Student: The target is CutA, the divalent-cation tolerance protein of Thermus thermophilus: MEEVVLITVPSEEVARTIAKALVEERLAACVNIVPGLTSIYRWQGEVVEDQELLLLVKTTTHAFPKLKERVKALHPYTVPEIVALPIAEGNREYLDWLRENTG

The starting design is a 91-residue minibinder: DSVERERRAALLARLKAAIDRFLKEGSRESIEAFAPLAREFVEKYPDFLSKKSQERAKVLLDALAKAANGDEAALKEAKKLTYRIFVRHPQ

Computed backbone of the complex, before any changes:
């Protein structure tokens, strides 16, 4: 079914590279690039802070396995954050467009 | 463009394999495999790193050179920086 995939990236160049590849290859219908993400997390016993960007990837369950492998190939992190959330409800016409442009 | 994207992906695949080996072994051989790939990536694609990691990468490359010559403190620093730059989510 339809999903939003959350991907954290370290720079605008990575964001654009991944977003374009996913849309061009029909692994996602659309990707929003959201700048200004502050990531706060525990790292080696300390709380650290990074500035990053968030990708909101609109796709389907069917496309996700190939999408994940493609993102891993393009992402500079060895353990990238790639998390899929199911779309419970939405504008029917938009979701139809999403499915028609994925796969 | 798509040619450059695939060239970069190929470099990343080799770099990530070298990172995994370096973090596991820390041997001279693993350093010598990792350092030139790290240098190539950082020099060709600095904008694929965050601004903070662009600075960390300069320190990393220096630490790798020293570690290759047996500097144990530099080896520890290089592993820490590698983790911060390329692994990010070690938990």
């Amino acid at each position: 079914m339809e999903e939003v995939v959350l991907i954290t990236v370290p720079s605008e160049e990575v964001a654009r590279t991944i977003a374009k590849a996913l849309v061009e290859e029909r692994l996602a219908a659309c990707v929003n690039i959201v700048p200004g993400l502050t990531s706060i997390y525990r790292w080696q016993g300390e709380v650290v802070e990074d500035q990053e960007l968030l990708l909101l990837v609109k796709t389907t369950t069917h496309a996700f396995p190939k999408l994940k492998e493609r993102v891993k190939a393009l992402h500079p992190y060895t353990v990238p954050e790639i998390v899929a959330l199911p779309i419970a409800e939405g504008n029917r016409e938009y979701l139809d467009w999403l499915r028609e442009n994925t796969g | 463009d798509s040619v450059e994207r695939e060239r970069r992906a190929a470099l990343l695949a080799r770099l990530k394999a070298a990172i995994d080996r370096f973090l596991k072994e820390g041997s001279r051989e693993s350093i010598e495999a990792f350092a030139p790939l790290a240098r190539e990536f950082v020099e060709k694609y600095p904008d694929f790193l965050s601004k903070k990691s662009q600075e960390r990468a300069k320190v990393l490359l220096d630490a790798l050179a020293k570690a290759a010559n047996g500097d144990e403190a530099a080896l520890k620093e290089a592993k820490k920086l590698t983790y911060r730059i390329f692994v990010r989510h070690p938990q």

Where do they meet?

Tutor: The binder's first helix and its loop around position 48 lie against target helices bearing E13, T17, E24 and L74. Its fourth helix and tail reach target strand residues Y41, W43, D50 and E52, and the target loop around T78. All structures and binding changes here are computed predictions, not measurements.

Student: Call the best design so far the template. Are the binder substitutions F41L/R84F/R88W expected to weaken binding?

Tutor: Yes, far weaker binding is predicted, so the start remains the template. Both arginines form salt bridges with target D50, and R88 also pairs with target E52 and hydrogen-bonds to S39 and Y41. Their aromatic replacements pack around target W43 without those bonds, while L41 loses a marginal contact. The missing polar interactions probably matter, though no substitution is isolated.

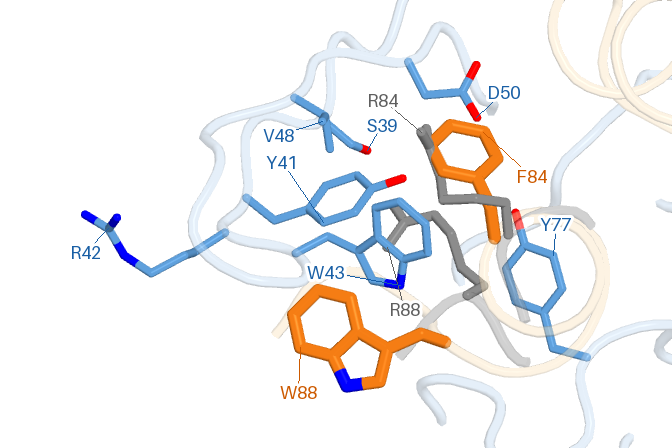
R88W and R84F near target Y41, W43 and D50, with old side chains gray, new ones orange and target residues blue. The close-ups each come from a single predicted structure, whose polar contacts are dashed; a bond that most other predictions lack is treated as absent in the text.

Student: Does the D47K variant bind more tightly than the template?

Tutor: Yes, slightly, in the prediction, and it becomes the template. Either loop residue rests against target E13 and makes a backbone hydrogen bond to target S11. The likely benefit is removing a negative charge beside that glutamate.

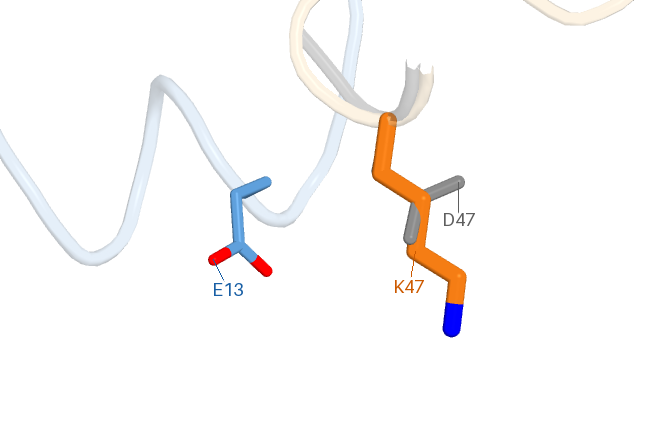
D47K beside target E13.

Student: Say we engineer in P46G/R88P/H89R. Gain, loss, or no real change?

Tutor: No real change is predicted, so the template stays. The salt bridge to target E52 passes from binder position 88 to 89, which gives up target V79 and E81. P88 makes backbone hydrogen bonds to target Y41 and W43, so the trades may cancel. Position 46 has no stable contact either way.

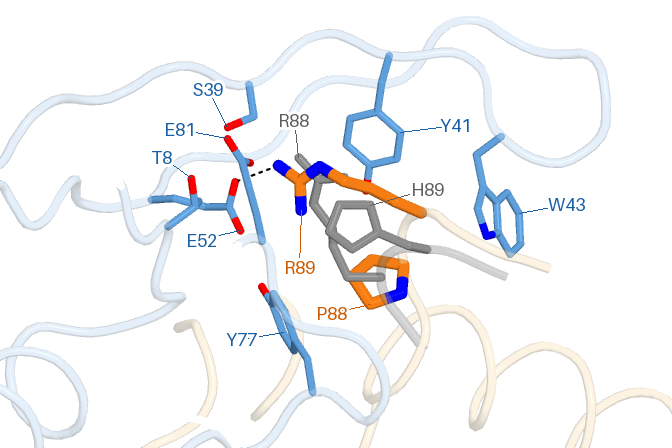
R88P and H89R among target Y41, W43, E52 and E81.

Student: Is complex formation favoured or disfavoured by A9L/F48K/F86N?

Tutor: Strongly disfavoured, by prediction, and the template is kept. There, F48 packs against target E13, V14 and T17, F86 bonds through its backbone to target T78, and A9 grazes target A73 and L74. The variant cannot be placed reliably, so its contacts are unknown. Losing aromatic packing is one possible cause.

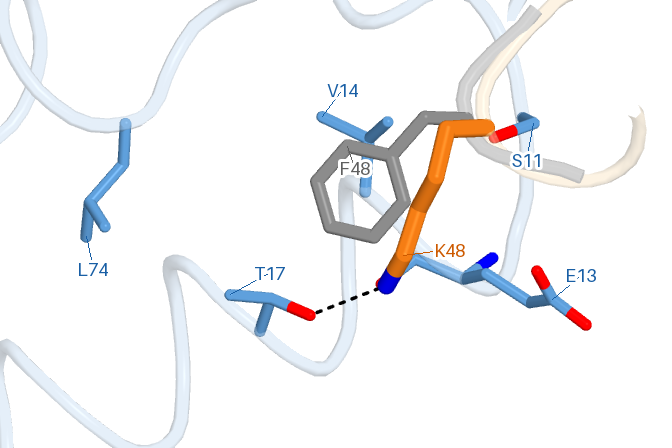
F48K with target E13, V14 and T17.

Student: Should we expect R5V/R56Q/R84Y to bind less well than the template?

Tutor: Yes, weaker binding is predicted, so these are dropped. In the first helix, R5 pairs with target E24 and lies across T17, A21 and L74, whereas the short valine reaches only T17. Y84 replaces a salt bridge to target D50 with a hydrogen bond, and Q56 loses a faint contact there. Either lost charge pair could contribute.

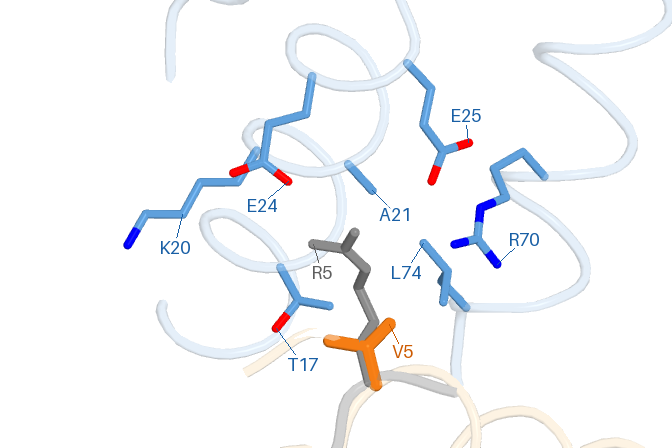
R5V facing target T17, A21, E24 and L74.

Student: Does K47N make binding tighter?

Tutor: No, predicted binding is essentially unchanged, and K47 stays. Asparagine keeps the contacts with target S11 and E13, suggesting that this position needs no positive charge, just the absence of a negative one.

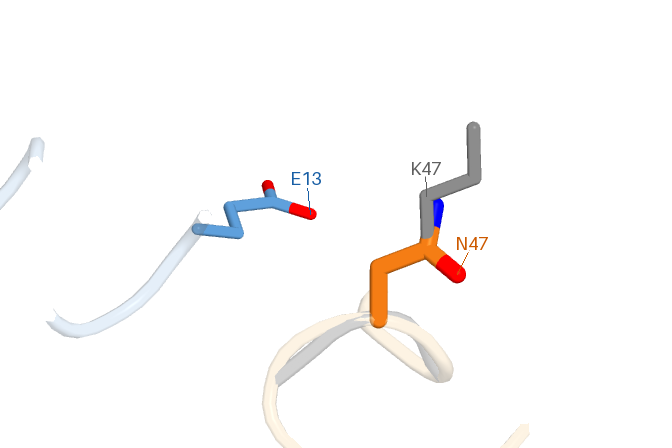
K47N beside target E13.

Student: Say the next step is H89R/P90F. Gain, loss, or no real change?

Tutor: A slight predicted gain, and both enter the template. R89 exchanges a hydrogen bond to the target's V79 backbone for one to S39, packing on Y41 and salt bridges with E52 and E81. Binder position 90 moves from target W43 to V79, perhaps covering what the histidine leaves behind.

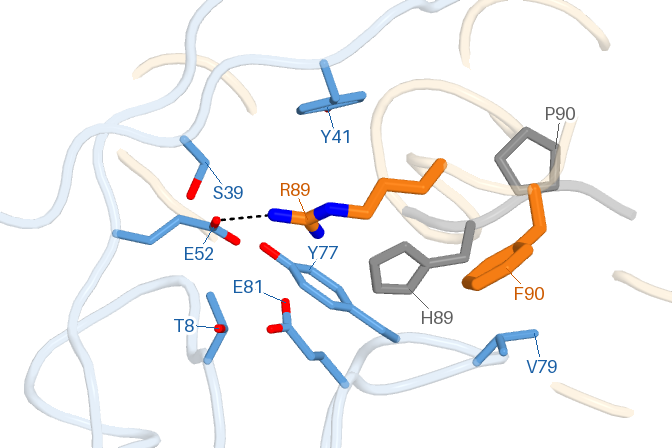
H89R and P90F among target Y41, E52, V79 and E81.

Student: Is the complex favoured or disfavoured by R8I/Y83W/F90P?

Tutor: Favoured, according to the prediction, making this the template. Binder position 8 shifts from brushing target T17 to brushing L74. W83 lightly touches target W43, as tyrosine does, plus Q44, and P90 lets go of target V79. Binder A9 now packs against target A73, but these contacts do not clearly explain the gain.

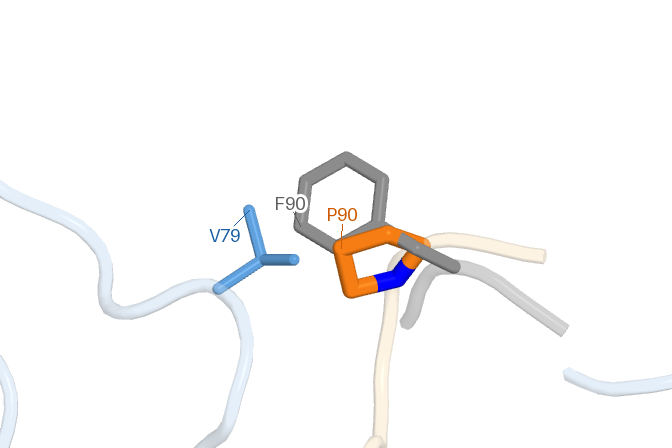
F90P beside target V79.

Student: Is E29A/R89H predicted to bind less well than the template?

Tutor: No, slightly better binding is predicted, and both carry forward. H89 leaves target Y41 and E52 to settle against V79 and E81, regaining its hydrogen bond to the target backbone. Binder V87 and P90 pick up contacts with target W43. Position 29 has no lasting contact, though an indirect contribution is possible.

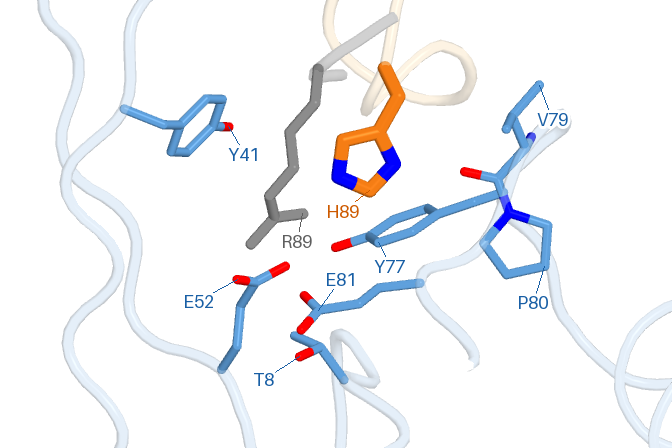
R89H among target Y41, E52, V79 and E81.

Student: Does K47L/W83Y bind more tightly than the template?

Tutor: No, computed binding is about the same, so neither is kept. L47 preserves the contacts with target S11 and E13, and either aromatic ring at binder position 83 packs against target W43.

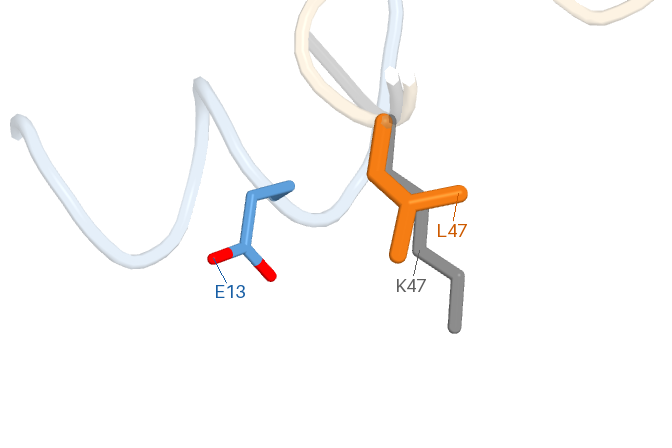
K47L beside target E13.

Student: Suppose we introduce R5L/L12I. Gain, loss, or neither?

Tutor: Neither is predicted, and the template stands. L5 loses the salt bridge to target E24 and only skims the target helices, while I12 adds target H75 to the existing L74 contact. New packing elsewhere, on target P10 and Q44, may compensate.

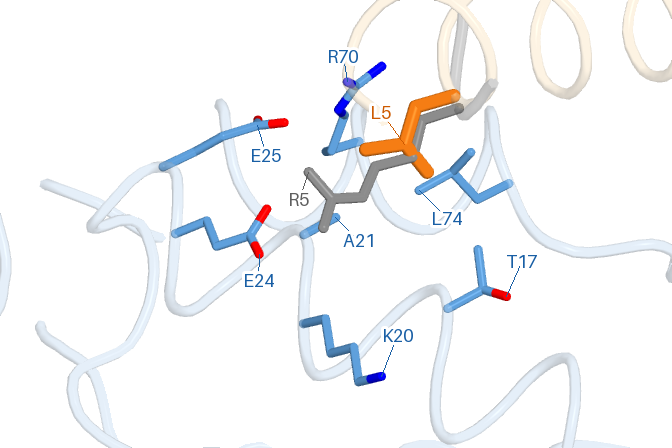
R5L facing target K20, A21 and E24.

Student: Does E6V favour or disfavour the complex?

Tutor: Neither, as modelled, so E6 stays. The glutamate pairs with target R70 but also sits near target E25. Valine removes an attraction and a repulsion together, which plausibly balance.

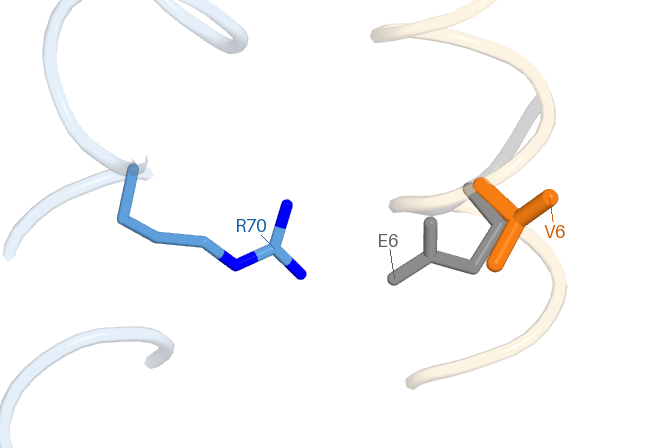
E6V beside target R70.

Student: Would one expect F48Y/H89A to bind less well?

Tutor: Yes, weaker binding is predicted, and the pair is discarded. Y48 keeps the phenylalanine's contacts and adds target L74 and P76, including a hydrogen bond to the L74 backbone. A89 still touches target V79, but loses the hydrogen bond there and the packing on target E81. Those losses may be the cost.

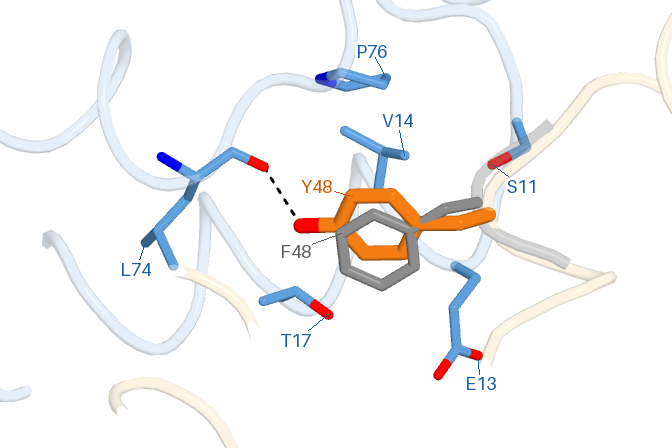
F48Y among target V14, T17, L74 and P76.

Student: Is binding tighter with A65K/A73E/W83H?

Tutor: No, it is predicted to be much the same, leaving the template in place. Binder positions 65 and 73 make no persistent contact before or after. Histidine packs against target W43 as tryptophan does, so a smaller ring seems sufficient.

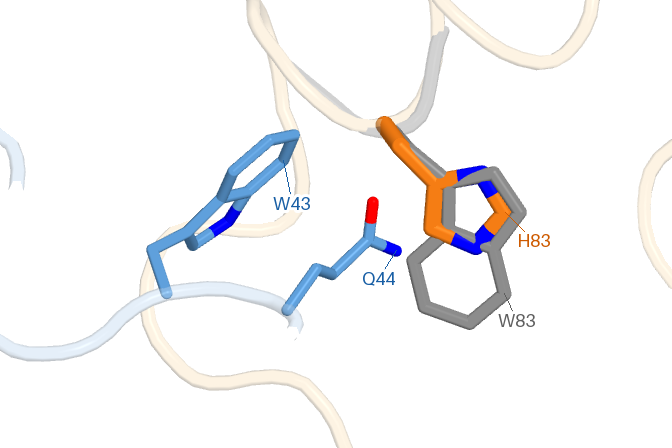
W83H near target W43 and Q44.

Student: Say we make F48Y alone. Gain, loss, or no real change?

Tutor: No real change in predicted binding, so F48 stays. Tyrosine again reaches target L74 and P76, while binder F86 loses one hydrogen bond to target T78. This step points to H89A as the damaging substitution in the earlier pair, at least alongside Y48.

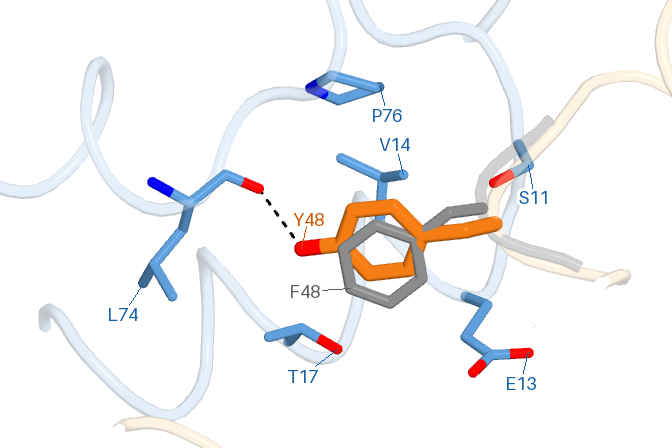
F48Y with target E13, V14, L74 and P76.

Student: Which design is best overall?

Tutor: The template produced by E29A/R89H, which is predicted to bind far better than the start. Its net substitutions are R8I/E29A/D47K/Y83W: DSVERERIAALLARLKAAIDRFLKEGSRASIEAFAPLAREFVEKYPKFLSKKSQERAKVLLDALAKAANGDEAALKEAKKLTWRIFVRHPQ

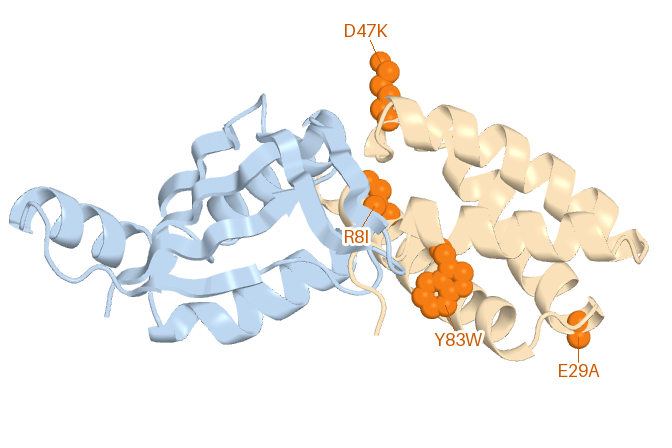
The whole final complex, with the target pale blue, the binder pale orange and side chains that differ from the start as orange spheres.

Student: So what does this target want from a binder?

Tutor: Against the target helices, the predictions favour an aromatic residue at binder position 48 and a non-acidic one at 47, beside target E13. In the binder's first helix, leucine or isoleucine at 12 covers target L74, and K16, never varied, bonds to the target backbone at K72, H75 and Y77. The salt bridges from binder R5 and E6 appear dispensable.

At the other end, they favour a ring at binder position 83 against target W43, arginines at 84 and 88 facing target D50 and E52, and a hydrogen-bonding side chain at 89, either histidine or arginine. Binder F86 pairs its backbone with target T78.

They argue against exchanging both arginines for aromatics, trimming 89 to alanine, or making 48 and 86 polar while enlarging 9, although each warning comes from substitutions made in combination.